Scientist: The target is bacterial GTP cyclohydrolase I, with this sequence: MVPFFSLCEHHLLPFFGTATIGYVPAGRIVGLSKIPRLVHHFVRGLQNQERLAQQVAKCLSELLKPKGVGVILHARHLCMEMRGVQIAGTVTTTSALRGVFLEDPRCRREFLDFDAKNGA

The starting minibinder is: GANAKVATSGAFIIILIQIPIAGYGNPNPKEASKKQRRKYYQQVIKDTKEDLKEAKEEGDEDSKEEIEIIEEDLEEAEELLEEVEEEIEEEEAN

The two are predicted to dock like this:
């Protein structure tokens, strides 16, 4: 059996999954391509996996100035289940909710339902 | 590809987007070697430069804020890479 730590020393630690983004507009308009591009930037950048959802939510709040923002990340890390073999790993789910997604159960439910049908 | 939906809740219009993501995990400093951290910072710098190039090529008003965010993140990653390279150099000199 190959030790787990030996394989990790030689490879980057890939992850993949989905991001579910919701927002309620409040008048500020940006190009539709901006949201996916910023999400990809944060995901590929310097990130702490536990804080990534909060970083995205904060950026979107500042950029869009919305009535609310919701972010849910589902990430699978290949190296978290390493036993000498790179395989599909543990799914981690993190979230950040702001504004009406915290305050209005109907907005929150719509967001969570969309994630449940398309996430994980 | 990305999925999008427009929904309503009372008077609110809700924009919903689901985006596939992929990236590399930030190595745990307590467990990761300096060389693993160097490799991670190198990859982050490469990807961030690609993001910056794409944002600059678009060049619209909204891109100014995006470019500033990306440039700050690039600078931080470059500083972290320099620091870990100095640590590796010092370790190998001893």

Colleague: All the structures and outcomes here are computed, and none reflects a measured affinity.

Scientist: What do the binder substitutions G23E and E65R do?

Colleague: They are predicted to impair binding greatly. Glu23 keeps glycine's backbone pairing with the target's Phe15 and reaches its His40 and Val43. Arg65 trades a salt bridge to target Arg28 for one to target Glu62. The new contacts don't explain the drop, though the binder's Tyr24 and Lys39 both leave target Leu12, so a larger residue at 23 may disturb nearby packing. The starting design remains the incumbent, our best so far.

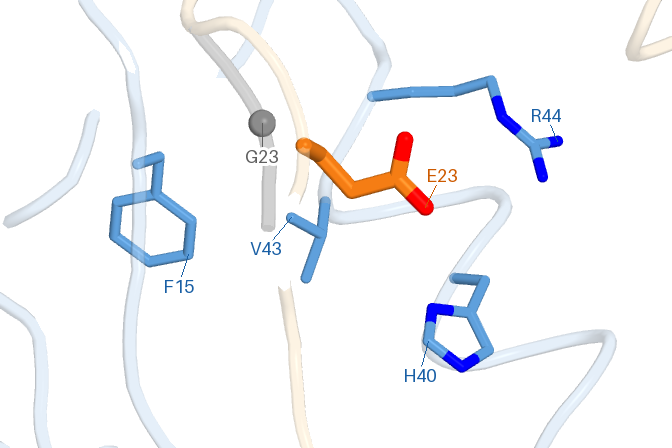
G23E near target Phe15, His40, Val43 and Arg44, with the old side chain gray, the new one orange and target residues blue. Throughout, dashed lines are the polar contacts of just the one model drawn; the description keeps to bonds found in a majority of the models.

Scientist: How about L16A, T48S and E54Q?

Colleague: That design is predicted to bind more weakly. On the binder's second strand, Leu16 rests against the target's Phe111 and Phe114, while alanine reaches only Phe114. Positions 48 and 54, in the first helix, had little contact to begin with, so lost hydrophobic packing is the likeliest cause.

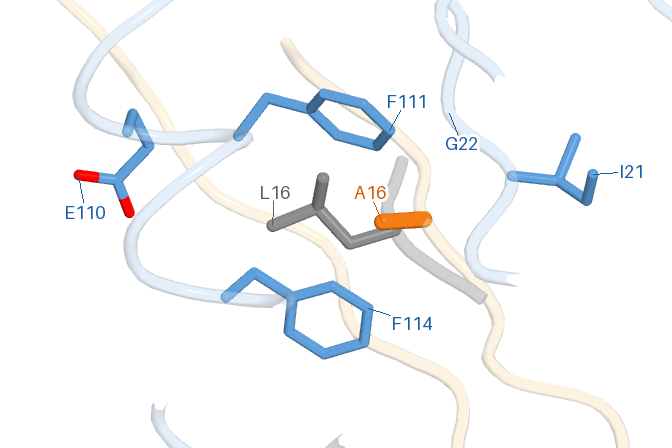
L16A beside target Glu110, Phe111 and Phe114.

Scientist: And Y24M, G25Y and E66Q together?

Colleague: By the model, this one is less likely to bind. Met24 still lies against target Leu12 and Pro14, but the backbone hydrogen bond to Gln47 goes. Tyr25, in the following loop, adds packing against target Leu13 and His77. In the second helix, Gln66 replaces a salt bridge to target Arg37 with neutral hydrogen bonding. The losses may outweigh the added packing.

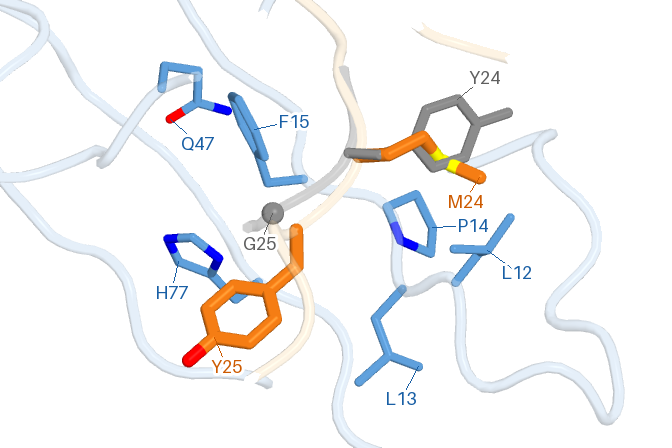
Y24M and G25Y with target Leu12, Leu13, Pro14, Gln47 and His77.

Scientist: What happens with K5R and E66R?

Colleague: Predicted binding is far worse, and the model cannot place the binder reliably. In the incumbent, Lys5 pairs with the target's Glu110 and Glu66 with its Arg37. The first substitution preserves charge, while the second reverses it beside a positive residue. Repulsion is a reasonable guess, but there are no dependable new contacts to check.

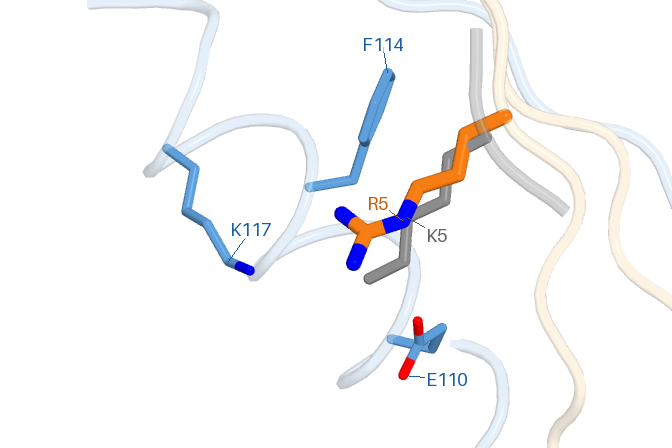
K5R near target Glu110, Phe114 and Lys117.

Scientist: What about Y40L, V44Q and E65D?

Colleague: They are predicted to impair binding. Tyr40, in the first helix, hydrogen-bonds to the backbone of target Gly45 and Gln47. Leucine has no hydroxyl for that and settles against target Leu12. Polar Gln44 loses valine's contact with target Leu46, while Asp65 keeps the bridge to Arg28. A looser hold on the target's Gly45 loop probably matters most.

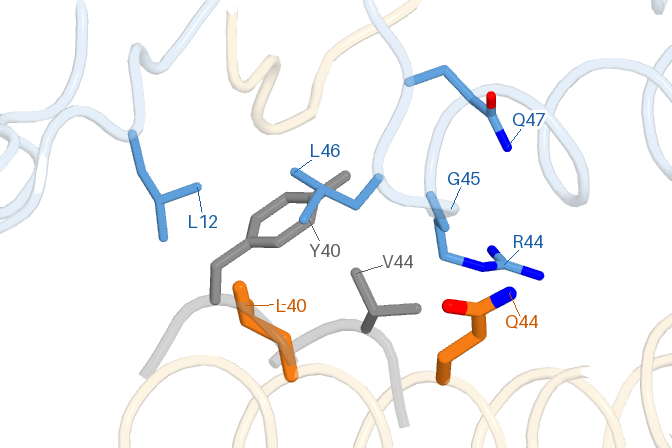
Y40L and V44Q with target Leu12, Gly45, Leu46 and Gln47.

Scientist: How does the design with I70N and E76F fare?

Colleague: It is much less likely to bind, by the model, which finds no convincing arrangement. Both positions are in the second helix, where Ile70 lay against target His41 and Glu76 against target Leu46. Phenylalanine seems a reasonable neighbor for leucine, so I suspect the smaller, polar asparagine, though the two effects can't be separated.

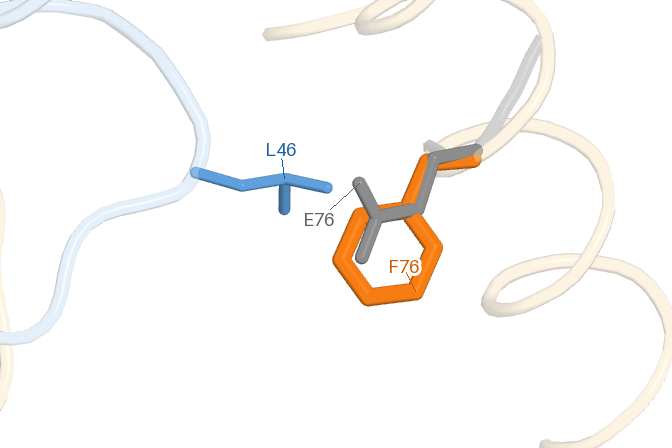
E76F beside target Leu46, with the variant laid onto the earlier design's pose.

Scientist: Suppose I70N comes with Q18R instead?

Colleague: That is also predicted to bind far more weakly, with the binder's position uncertain. The incumbent's Gln18 hydrogen-bonds to target Thr20 and the backbone of Asn118, and a long, charged arginine may fit poorly there. Still, the shared I70N adds to the suspicion that position 70 needs a nonpolar side chain.

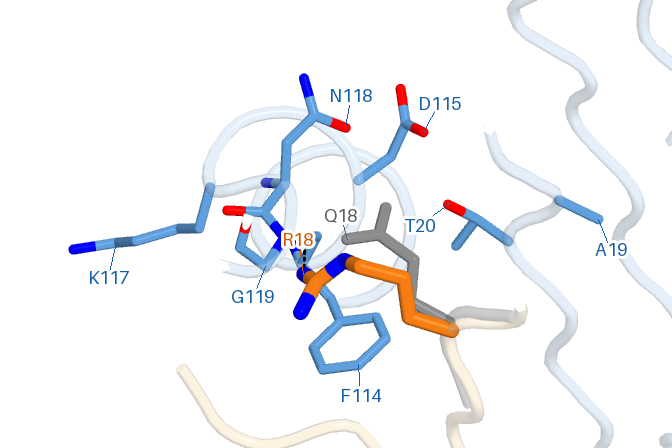
Q18R near target Thr20, Phe114, Lys117 and Asn118.

Scientist: What do G25M and E58D do?

Colleague: They are predicted to improve binding. Met25 retains the backbone pairing with target Leu13 and lays a flexible, nonpolar side chain against Leu13, Phe15 and His77, which glycine cannot do. Asp58, in the loop between the binder's helices, keeps the salt bridges to target Lys34 and Arg37. Methionine is therefore the likelier source of the gain. This design becomes the incumbent, carrying both substitutions forward.

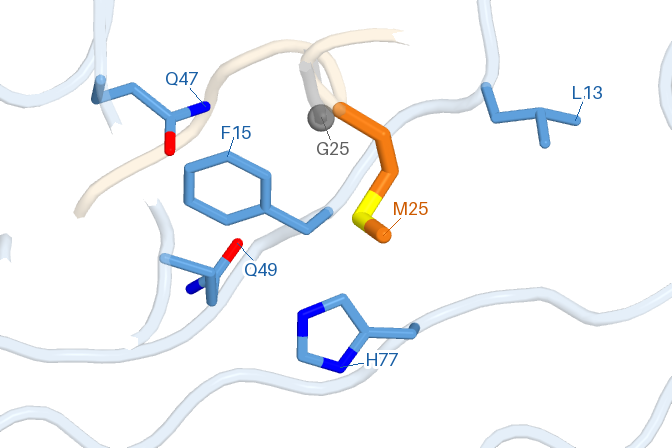
G25M with target Leu13, Phe15, Gln49 and His77.

Scientist: And adding N3Q and G23R to it?

Colleague: The result is predicted to bind far worse. The binder shifts, Arg23 loses the backbone pairing with target Phe15, and Met25 loses its pairing with target Leu13. Asn3 had only grazed the target, and Gln3 makes no lasting contact. Since glutamate at 23 also appeared in a much poorer design, I infer that this strand position has little room for a long side chain of either charge.

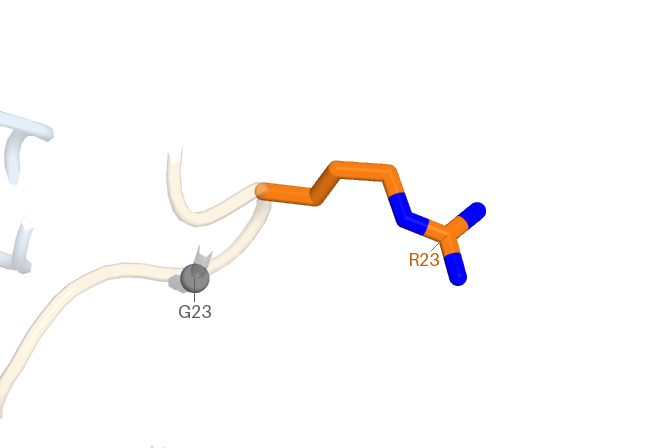
G23R, with the old binder laid onto the new pose and no target residue close enough to draw.

Scientist: What about the loop substitutions S33A and D58N?

Colleague: The model makes binding much less likely. The binder moves, taking Ala33 from the edge of target Glu9 to Arg51 and Gln55, and hydrogen bonds to target Gln47 disappear. Asn58 resembles aspartate in shape but lacks its charge, and it no longer engages target Lys34 or Arg37. Those salt bridges may help hold the binder in place, although S33A could contribute too.

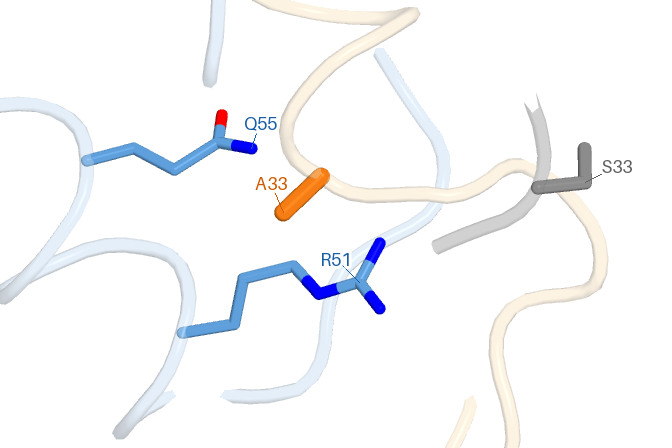
S33A near target Arg51 and Gln55, with the old binder laid onto the new pose.

Scientist: How do L16F, M25G and K39A compare with the incumbent?

Colleague: That combination is predicted to bind more weakly. Returning to Gly25 gives up methionine's packing, and Ala39 scarcely reaches target Leu12, which the lysine lay against. Phe16 adds contact with target Glu110, but the binder's Lys5 loses its salt bridge to that residue. Any of these could account for the decline.

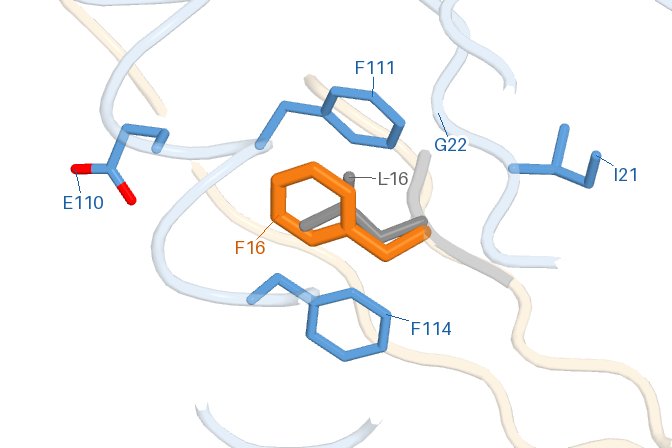
L16F beside target Glu110, Phe111 and Phe114.

Scientist: And Q18N, I19F and D62V?

Colleague: This design is predicted to bind more tightly. Asn18 keeps the hydrogen bond to target Thr20 and adds one to the backbone of Ala19. Phe19 preserves the strand pairing and isoleucine's contacts with target Pro36, Val39 and His40, while extending to Ala19 and Ile21. Its ring plausibly fills this mostly hydrophobic patch better. In the second helix, Val62 stays against target Val30 and Lys34 and adds Arg28. No single substitution can take the credit, and all three pass into the new incumbent.

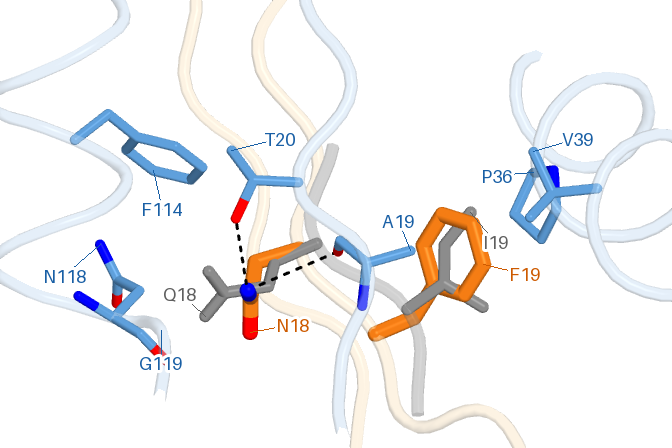
I19F and Q18N with target Ala19, Thr20, Pro36, Val39 and Asn118.

Scientist: What is the effect of A22H and I70Y?

Colleague: They are predicted to impair binding. His22, on the second strand, rests against target Phe16, which alanine only brushed. Tyr70 meets target His41, as isoleucine did. These contacts don't explain the loss, though either ring might be too bulky. The incumbent stays.

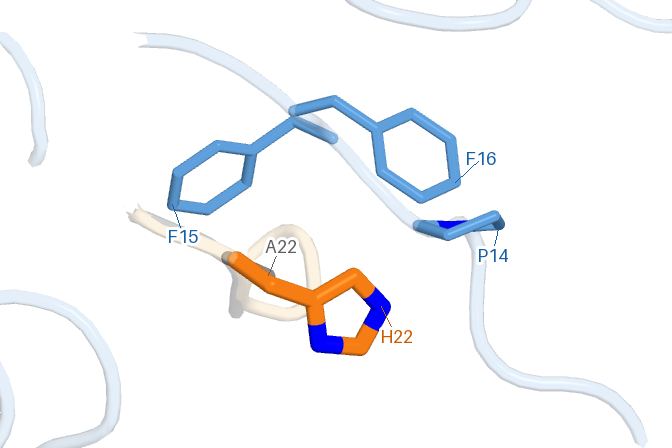
A22H near target Pro14, Phe15 and Phe16.

Scientist: How about A11P and I13G?

Colleague: Predicted binding is about the same, so the incumbent holds. Loop position 11 has no lasting target contact as alanine or proline, and strand position 13 only skims target Tyr23, Val24 and Pro25 either way. Some nearby contacts rearrange, but these side chains seem to contribute little to the interface.

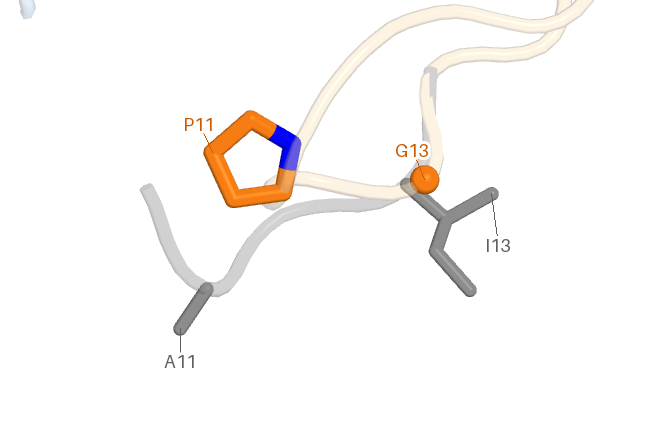
I13G and A11P, with no target residue close enough to draw.

Scientist: What if L16F is paired with V44F?

Colleague: The pair is predicted to bind worse. Phe16 spreads onto target Phe101 and Glu110, and the binder's Lys5 again loses its bridge to Glu110, hinting that the ring displaces it. Phe44 gains target His41 and Arg44 but leaves Gly45, and the binder's Tyr24 loses its hydrogen bond to Gln47. Extra bulk may cost more than it adds here.

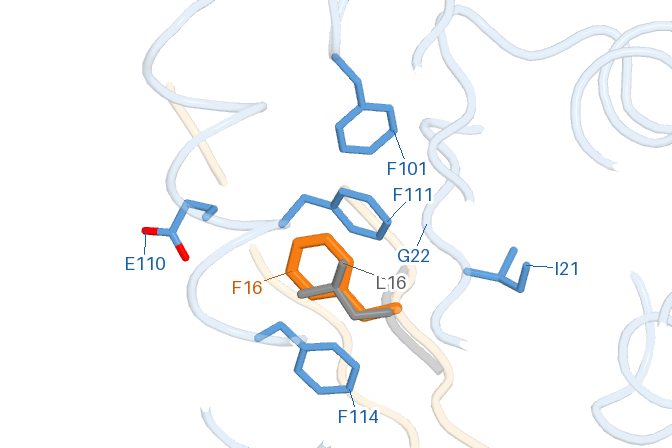
L16F with target Phe101, Glu110, Phe111 and Phe114.

Scientist: And V44T, V62I and I70N?

Colleague: They are predicted to impair binding severely, leaving no trustworthy pose. Threonine puts a hydroxyl where Val44 met target Gly45 and Leu46, and isoleucine slightly enlarges position 62 beside target Val30. Every design containing I70N has lost a reliable pose, whatever accompanies it, so that is the main suspect, although it never appears alone.

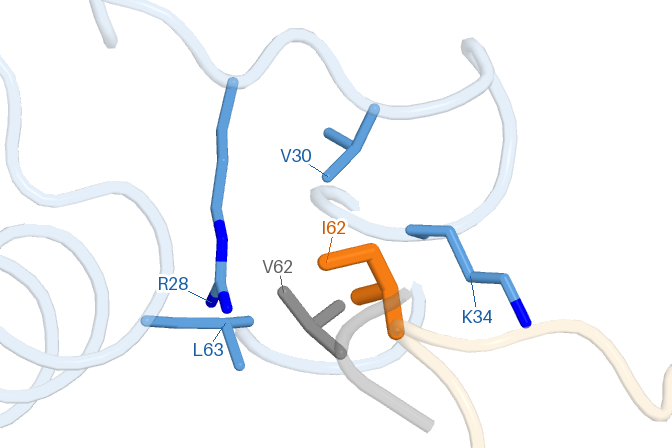
V62I near target Arg28, Val30, Lys34 and Leu63.

Scientist: What do I15V, Q36Y and E54W do?

Colleague: That design is predicted to bind far more weakly. Ile15 paired its backbone with target Tyr23, whereas Val15 pairs with Ile21, suggesting that the strand has slipped out of register. Tyr36 loses glutamine's hydrogen bond to the backbone of target Cys8, and Trp54 stays against target Arg37. The binder's Phe12 also leaves target Lys67 and Val100. Which substitution triggers the slip is unclear.

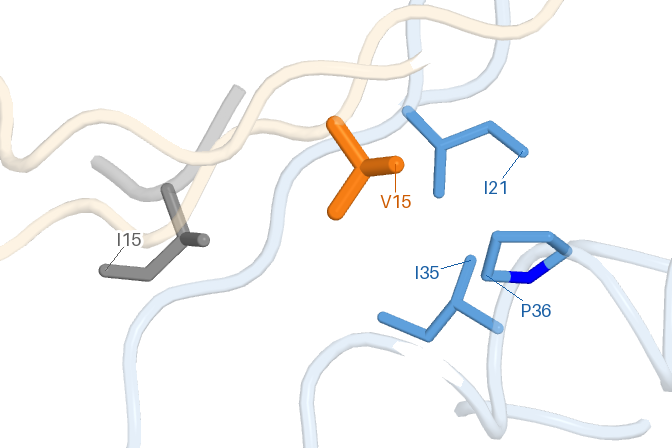
I15V near target Ile21, Ile35 and Pro36, with the old binder laid onto the new pose.

Scientist: Which design comes out best overall?

Colleague: The incumbent carrying Q18N, I19F, G25M, E58D and D62V. It has a confidently modelled interface and is predicted to bind far better than the start. Its sequence is: GANAKVATSGAFIIILINFPIAGYMNPNPKEASKKQRRKYYQQVIKDTKEDLKEAKEDGDEVSKEEIEIIEEDLEEAEELLEEVEEEIEEEEAN

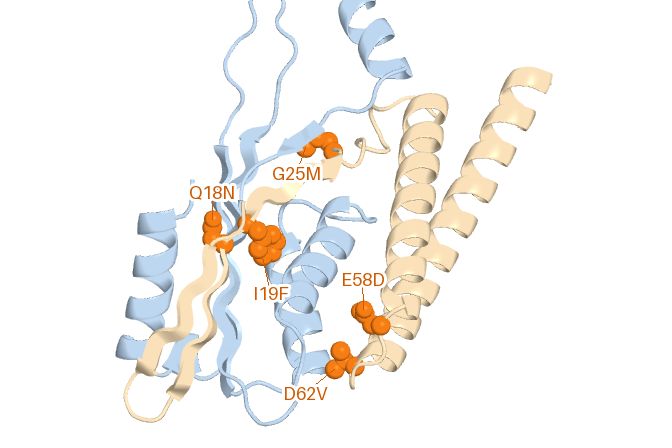
The whole final complex, with the target pale blue, the binder pale orange and side chains that differ from the start as orange spheres.

Scientist: So what does this target want from a binder?

Colleague: The predictions favor a strand paired in register with the target's backbone from Leu13 to Tyr23. Along that binder segment, they favor isoleucine at 15, leucine at 16, a short amide at 18, phenylalanine at 19, glycine at 23 and methionine at 25, with Phe12, Ile14 and Tyr24 supplying further packing.

On the binder's helices, they favor Gln36 and Tyr40 for hydrogen bonds to the target's backbone, and aliphatic residues at 44, 62 and 70 against target Leu46, Val30 and His41, respectively. Acidic side chains at 58, 65 and 66 suit the target's basic Arg28, Lys34 and Arg37.

The predictions argue against long, charged residues at binder position 23, asparagine at 70, extra bulk at 16 or 44, and neutralizing or reversing those acidic groups. Because the substitutions always come in combination, each preference remains an inference.